Engineer: The target is an HTH hxlR-type domain-containing protein: MFDFCSSMTEEQDGRARELIERAAAKWPLRILHVLSDAGAPLRFSRLMERVEGISQKVLTQTLRTLERDGLVIRTLYPQVPPRVEYELTPLGHDLLMQVVSLWRWIVEHLDDFDARKAVKLTAARG

The starting minibinder is: MSEEFDRLKKKFLKKVSKYLKENGDKLSKERLKYLKGMIKRIIAFYAQQFESGKKDAEEIEKKFLWLLRKVKKFVESQ

A model of the two together, with the target as the first chain:
């Protein structure tokens, strides 16, 4: 019997819900994607340029959250002026893979998301 | 390190090496060095997932295939 959902604790469910909602959100996903494709760690201003349309306030808040979740590493170089760079962790790359895979599946099935096309899973009814 | 993971790793690295021989001239030395470091760190993460039992060989093979696509996109981007 498939029992994944019933085997989760309430704490695990709550934590997973927060992470799923965050990973599926527009700005976190775009930031992860930009960092994944970058050829080097990126400064804040380079992220602002590549994540088109994001405000400085939203980028700052989102990077803080991604760092707290272990998806992004922030590195401070103590120089004058200070230099701060961002890059994905291996966990961040792996999570991005999972999200992209789900996104692709959804896009491939967009025309199927219609109640008029619904069919029963069980076939054996006499 | 299990022999099964090492087989998947070697298969992936052979494909990356072949692809970079054919296409790596498009990358600066800095971008190539970063790409190789990124691959190394991600492989270490996959090894942890396999050795801990969180992922089986089939799942790891899918991750390596996805990583290969990411490598190709990384090289093809400006």
């Amino acid at each position: 019997m498939f029992d994944f959902c019933s085997s989760m604790t309430e704490e695990q469910d709550g934590r997973a819900r927060e992470l799923i909602e965050r990973a599926a959100a527009k700005w976190p996903l775009r930031i992860l994607h930009v960092l994944s494709d970058a050829g080097a760690p990126l400064r804040f201003s380079r992220l602002m340029e590549r994540v088109e349309g994001i405000s400085q306030k939203v980028l700052t808040q989102t990077l803080r959250t991604l760092e707290r979740d272990g998806l992004v590493i922030r590195t401070l170089y103590p120089q004058v002026p200070p230099r701060v760079e961002y890059e994905l962790t291996p966990l961040g790359h792996d999570l991005l893979m999972q999200v992209v895979s789900l996104w692709r599946w959804i896009v491939e099935h967009l025309d199927d998301f219609d109640a008029r096309k619904a069919v029963k899973l069980t076939a054996a009814r006499g | 390190m299990s022999e099964e993971f090492d087989r998947l790793k070697k298969k992936f690295l052979k494909k990356v090496s072949k692809y970079l021989k054919e296409n790596g001239d498009k990358l600066s030395k800095e971008r190539l060095k970063y790409l190789k470091g990124m691959i190394k760190r991600i492989i270490a993460f996959y090894a942890q997932q396999f050795e801990s039992g969180k992922k089986d060989a089939e799942e790891i093979e899918k991750k390596f295939l996805w990583l290969l696509r990411k490598v190709k996109k990384f090289v093809e981007s400006q």

Analyst: All structures and binding outcomes here are computational predictions, and none has been measured.

Engineer: Does Tyr34Phe with Ile42Val, both in the binder's second helix, reduce binding?

Analyst: Yes, predicted binding falls, so the starting sequence remains the working design. Tyr34 lies against the target's Gly39, Ala40 and Pro41 and hydrogen-bonds to its Glu87, while Ile42 rests on target Pro90 and His93. The variant has no reliable pose. Losing either the hydroxyl or the methyl group could be responsible.

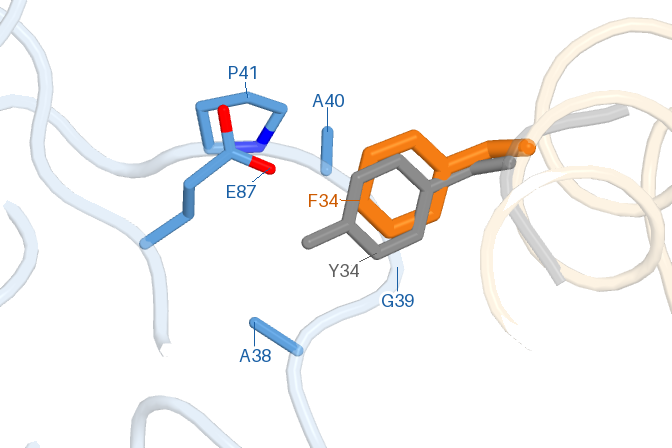
Tyr34Phe overlaid on the earlier pose, with the old side chain gray, the new one orange, and target residues including Pro41 and Glu87 blue. Throughout, dashed lines are the polar contacts of just the one model drawn; some don't hold up in repeat predictions, and the text doesn't count them.

Engineer: Would Gln49Asn, in the same helix, disrupt binding?

Analyst: No, it enhances predicted binding and enters the working design. The shorter amide gives up a hydrogen bond to target Asp94. Binder Lys70 gains contact with target His93 but loses its salt bridge to target Asp37, and binder Lys63 leaves target Met97. These shifts don't readily explain the gain.

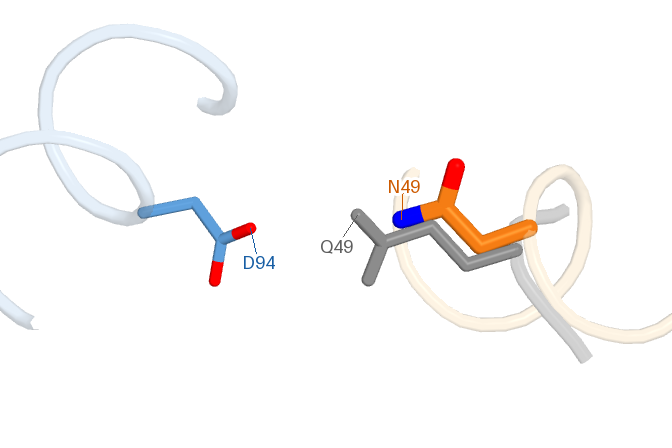
Gln49Asn beside target Asp94.

Engineer: Does Lys70Arg, in the third helix, improve complementarity?

Analyst: No, modelled binding worsens sharply, and lysine stays. It hydrogen-bonds to the backbone and side chain of target Ser36 and touches target His93. The bulkier arginine may not fit this version of the interface, but there is no dependable pose to check.

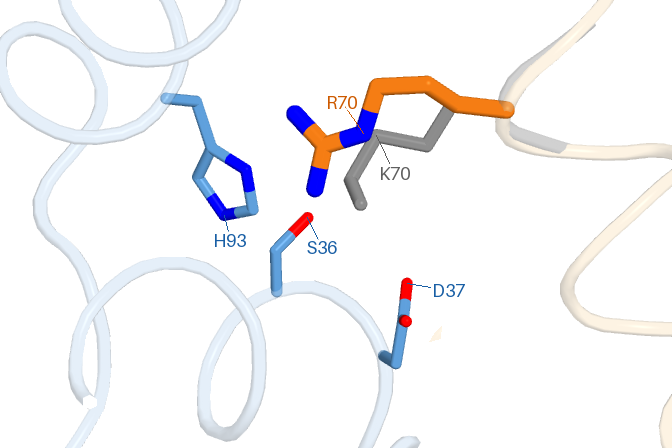
Lys70Arg overlaid on the earlier pose, near target Ser36, Asp37 and His93.

Engineer: Is my colleague right that Trp66Phe, also in the third helix, binds more poorly than the working design?

Analyst: Yes, the prediction agrees. Tryptophan spans target His93 and Met97, whereas the smaller ring reaches only Met97. Binder Lys70 also loses target His93, so reduced packing there may be the cost.

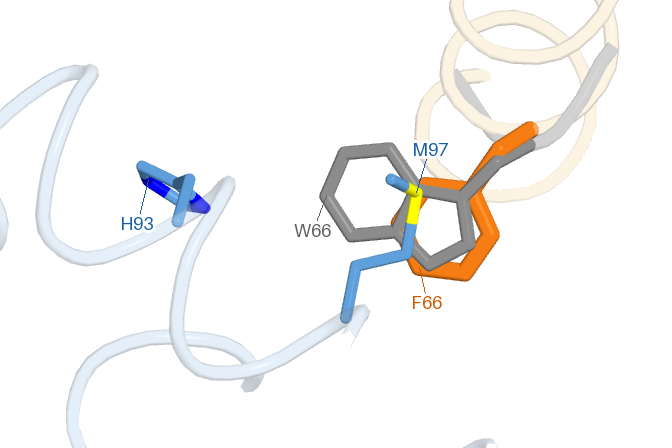
Trp66Phe with target His93 and Met97.

Engineer: Which way does Phe74Ile, further along that helix, shift affinity?

Analyst: Upward; predicted affinity rises greatly, and the change is kept. Phenylalanine touches only target Gly39, while isoleucine also meets target Asp37. Binder Arg31, Tyr34 and Lys63 gain packing against target Ala40, Glu87 and Met97, respectively. The compact side chain may let both helices settle closer.

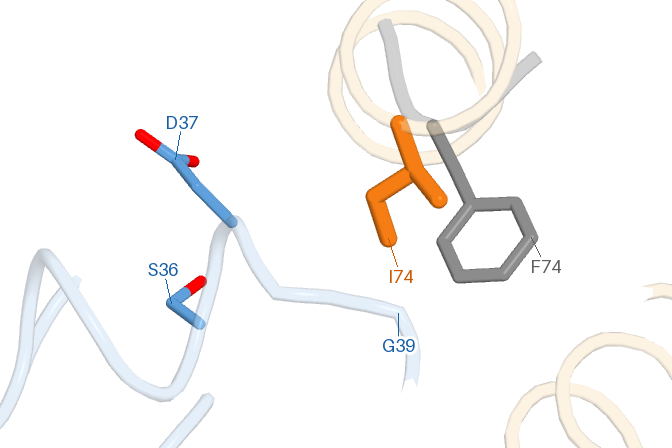
Phe74Ile with target Ser36, Asp37 and Gly39.

Engineer: Does combining Phe45Tyr, in the second helix, with Trp66Phe and Lys70Arg reduce binding?

Analyst: Yes, computed binding drops steeply, and none is kept. Tyr45 adds a hydrogen bond to target Asp94, Phe66 adds contact with target His93, and Arg70 retains lysine's polar links. However, position 70 stops packing against target Ser36, and target Asp37 loses its salt bridge to binder Lys73 and its contact with binder Ile74. Those losses may outweigh the additions.

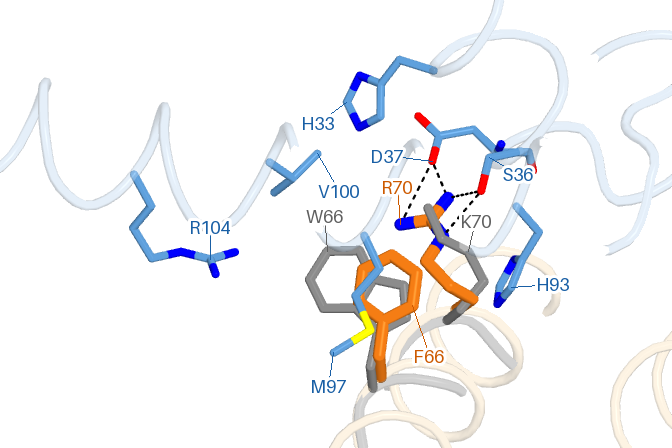
Lys70Arg and Trp66Phe with target Ser36, Asp37, His93 and Met97.

Engineer: Would Phe45Tyr, Lys70Arg and the third-helix change Lys73Arg disrupt binding?

Analyst: Yes, binding is expected to weaken, so the working design stands. Tyr45 again bonds to target Asp94, and Arg73 preserves the salt bridge to target Asp37. Arg70 loses lysine's packing against target Ser36 and His93, a possible cause that this combination cannot isolate.

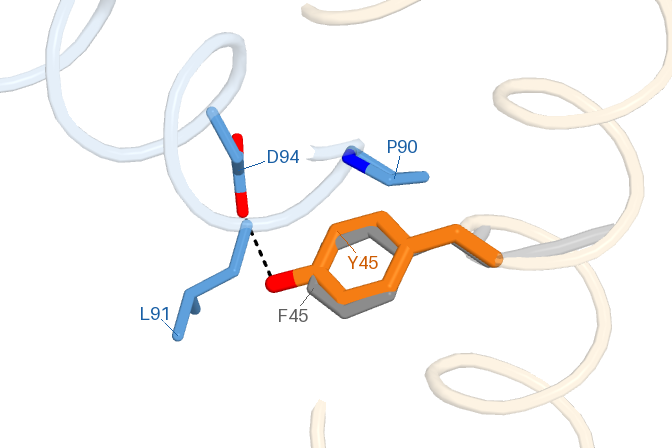
Phe45Tyr with target Pro90, Leu91 and Asp94.

Engineer: Does Arg31Glu in the second helix, with Gln78Arg at the binder's tail, improve complementarity?

Analyst: No, predicted binding is much worse, with no trustworthy pose. Arg31 lies on target Ala40 and donates a hydrogen bond to the backbone of target Ala38, which glutamate cannot do. Gln78 has no lasting contact, so position 31 is the likelier cause, though unproven.

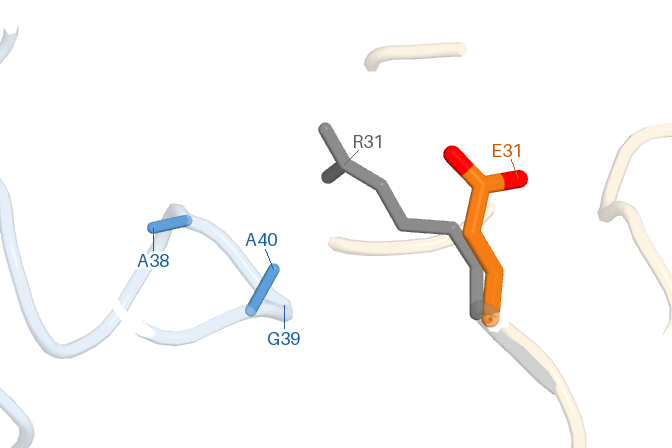
Arg31Glu overlaid on the earlier pose, near target Ala38, Gly39 and Ala40.

Engineer: My colleague thinks Phe45Leu with Lys70His binds more poorly. What is your opinion?

Analyst: The prediction supports your colleague, by a wide margin. Leu45 loses contact with target Leu91. His70 hydrogen-bonds to target Ser36 and His93 but, being shorter and mostly neutral, forms no salt bridge with target Asp37. Binder Arg41 loses its bridge to target Glu87, and binder Arg31 leaves the target loop and approaches target Arg50, a like charge. Contacts gained elsewhere apparently don't compensate.

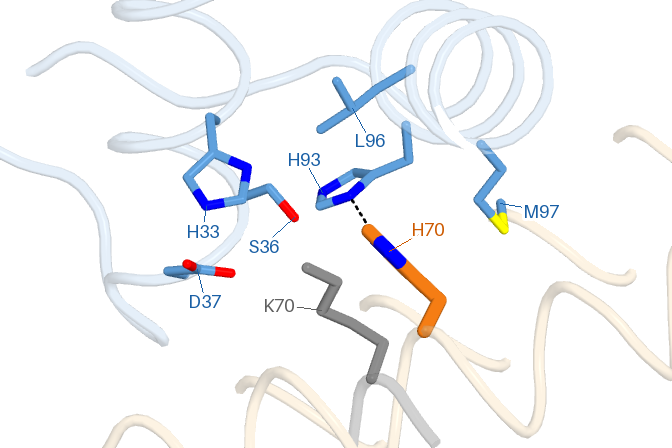
Lys70His with target Ser36, Asp37, His93 and Met97.

Engineer: Predict how Trp66Phe alone shifts affinity, now that binder Ile74 is present.

Analyst: Downward; predicted affinity drops, and tryptophan stays. Both rings rest against target Met97, so the contacts don't explain the difference.

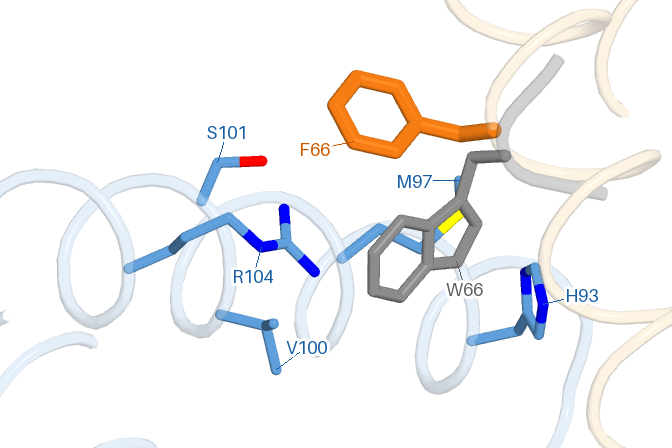
Trp66Phe with target His93, Met97 and Val100.

Engineer: Does Ile74Gln reduce binding?

Analyst: No, computed binding holds about level, and the working design keeps isoleucine. Glutamine trades packing against target Asp37 and Gly39 for a hydrogen bond to the backbone of target Ser36. Binder Lys55 gains a salt bridge to target Asp94 while binder Lys70 loses one to target Asp37. The exchanges may roughly cancel.

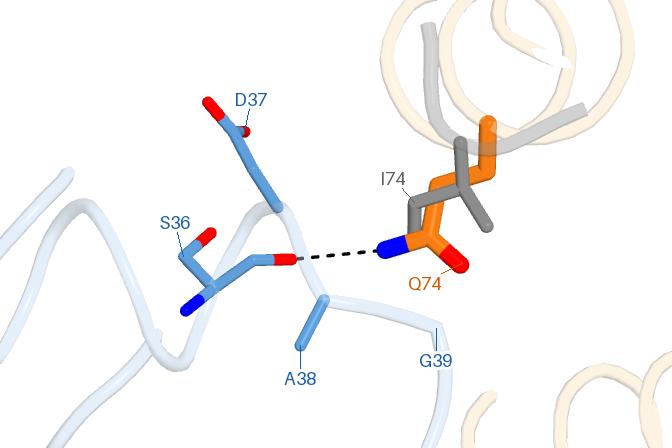
Ile74Gln with target Ser36 through Gly39.

Engineer: Would Lys63Ala with Trp66Phe, a turn apart on the third helix, disrupt binding?

Analyst: No, the pair enhances predicted binding, and both are kept. Ala63 gives up the salt bridge to target Asp94, which binder Lys55 takes over. Phe66 reaches target His93, Leu96 and Val100 as well as Met97, and binder Tyr46 hydrogen-bonds to target His93. Since Trp66Phe alone is unfavorable, trimming position 63 seems to let the smaller ring seat better.

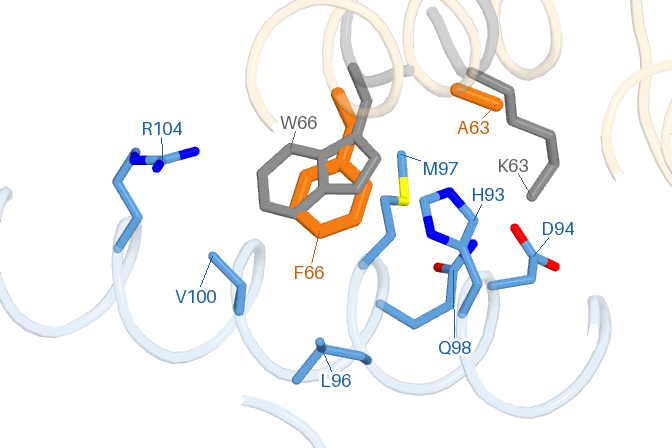
Trp66Phe and Lys63Ala with target His93, Asp94, Leu96, Met97 and Val100.

Engineer: Do Ile42Asn, Lys70Phe and Ile74Phe together improve complementarity?

Analyst: No, modelled binding worsens greatly, and the binder cannot be placed with confidence. Asn42 puts a polar group where isoleucine meets target Pro90 and His93. Phe70 cannot make lysine's polar links to target Serine 36 and Asp37, and Phe74 reverses an earlier gain. Any of them could contribute.

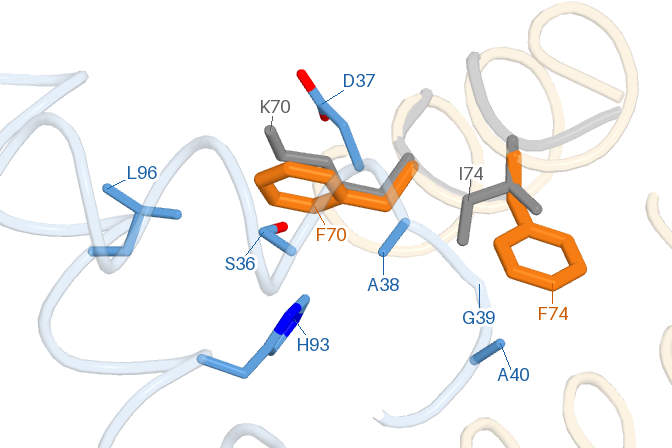
Lys70Phe and Ile74Phe overlaid on the earlier pose, near target Ser36, Asp37, Gly39 and His93.

Engineer: Is it true, as my colleague suspects, that Tyr34Arg with Phe45Leu binds more poorly?

Analyst: Yes, it is predicted to bind far more poorly. Arg34 only grazes the target's Gly39 to Pro41 loop and loses tyrosine's hold on target Glu87, despite its complementary charge. Leu45 again misses target Leu91. Aromatic rings seem to cover these patches better, though the two effects aren't separable.

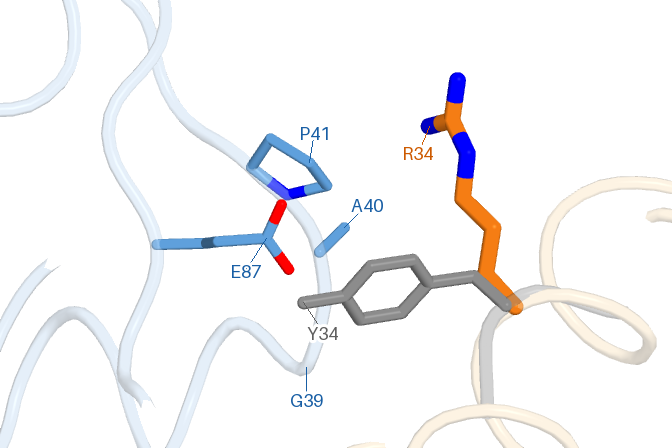
Tyr34Arg with target Gly39, Ala40, Pro41 and Glu87.

Engineer: In which direction does the second-helix change Arg41Trp, with Ala63Leu and Phe66Ile, move affinity?

Analyst: Downward; expected affinity drops sharply, and no convincing pose emerges. In the working design, Arg41 only brushes target Glu87 and Pro90, Ala63 skims target Met97, and Phe66 packs broadly around it. Added bulk at 41 or 63, or the lost ring at 66, could each be at fault.

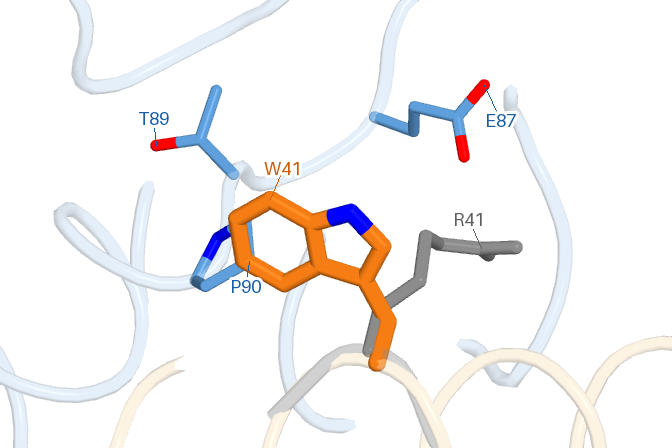
Arg41Trp overlaid on the earlier pose, near target Glu87, Thr89 and Pro90.

Engineer: Does Lys73Ser with Ile74Phe reduce binding?

Analyst: Yes, it greatly reduces predicted binding. Lys73 and Ile74 both lie against target Asp37. Serine hardly reaches it, and phenylalanine sits on target Ala38 and Gly39 instead. This fits the earlier preference for isoleucine over phenylalanine, though serine may share the blame.

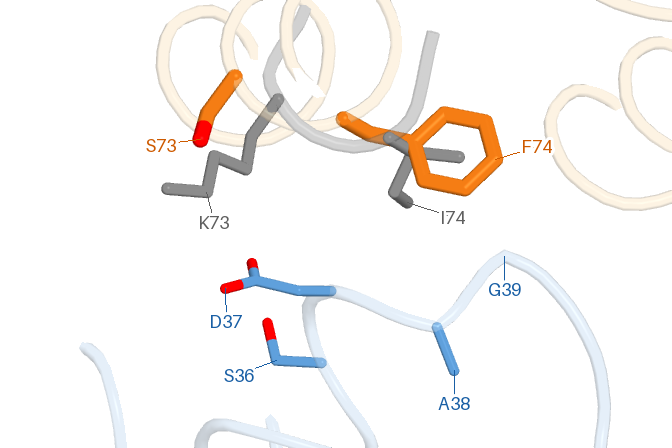
Ile74Phe and Lys73Ser with target Ser36 through Gly39.

Engineer: Would Phe45Tyr, Lys70Arg and Lys73Arg disrupt binding now that the working design has Ala63 and Phe66?

Analyst: No, they enhance computed binding, and all three are kept. Tyr45 retains its packing and adds a hydrogen bond to target Asp94. Arg70 adds hydrogen bonds to target His93 and the backbone of target Ser36, while Arg73 takes over the salt bridge to target Asp37. Binder Phe66 loses target Val100. The same trio is unfavorable with Lys63 and Trp66, so its benefit appears to depend on those smaller neighbors.

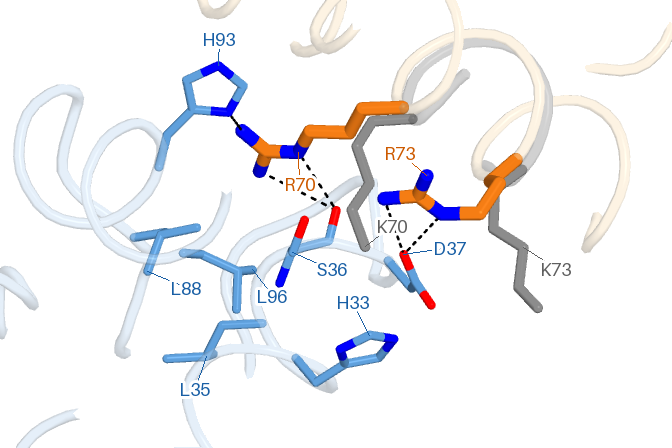
Lys70Arg and Lys73Arg with target Ser36, Asp37 and His93.

Engineer: Does Tyr34Leu improve complementarity?

Analyst: No, predicted binding worsens greatly, leaving no reliable pose, and tyrosine stays. Leucine offers neither a flat ring for the target's Gly39 to Pro41 loop nor a hydroxyl for target Glu87, suggesting that hydrophobicity alone is insufficient here.

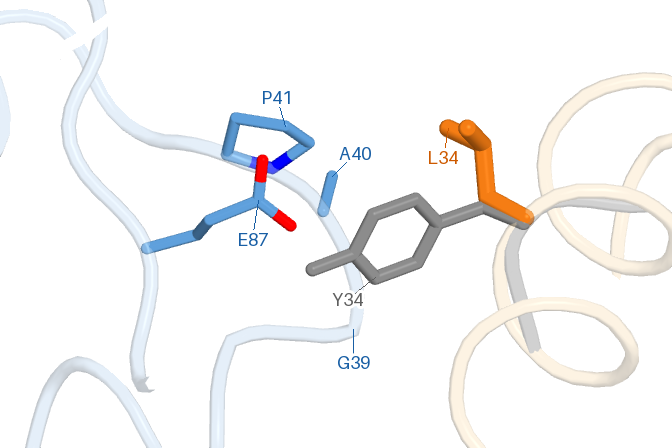
Tyr34Leu overlaid on the earlier pose, near target Gly39, Ala40, Pro41 and Glu87.

Engineer: Which design is best overall?

Analyst: The one carrying Phe45Tyr, Gln49Asn, Lys63Ala, Trp66Phe, Lys70Arg, Lys73Arg and Phe74Ile. It has a confidently modelled interface and is predicted to bind far better than the start.

Its sequence is: MSEEFDRLKKKFLKKVSKYLKENGDKLSKERLKYLKGMIKRIIAYYAQNFESGKKDAEEIEKAFLFLLRRVKRIVESQ

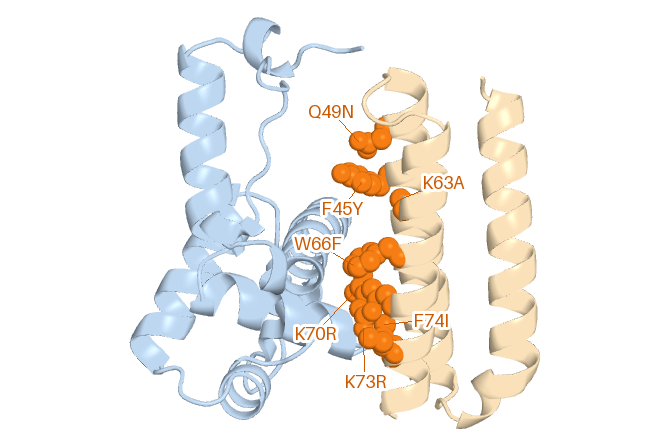
The final complex, with the target pale blue, the binder pale orange and side chains that differ from the start as orange spheres.

Engineer: What does this target want from a binder?

Analyst: On the binder's second helix, the predictions favor tyrosine at 34, covering the target's Gly39 to Pro41 loop and bonding to its Glu87. Arginines at 31 and 41 meet the target's Ala38 backbone and Glu87. Hydrophobic Ile42 and aromatic Tyr45 cover target Pro90, while binder Tyr45 and Lys55 engage target Asp94.

On the third helix, they favor a ring at 66 against target His93 and Met97, with phenylalanine preferred only alongside alanine at 63. Long, positive side chains at 70 and 73 suit target Ser36 and Asp37. At 74, isoleucine is favored and glutamine is tolerated.

They disfavor replacing Tyr34 or restoring Phe74. Glutamate at 31, valine or asparagine at 42, leucine at 45, and histidine or phenylalanine at 70 also look unfavorable, though only combinations implicate them. Judge positions 63, 66 and 70 together, because a change predicted to hurt in one setting can be part of a gain in another.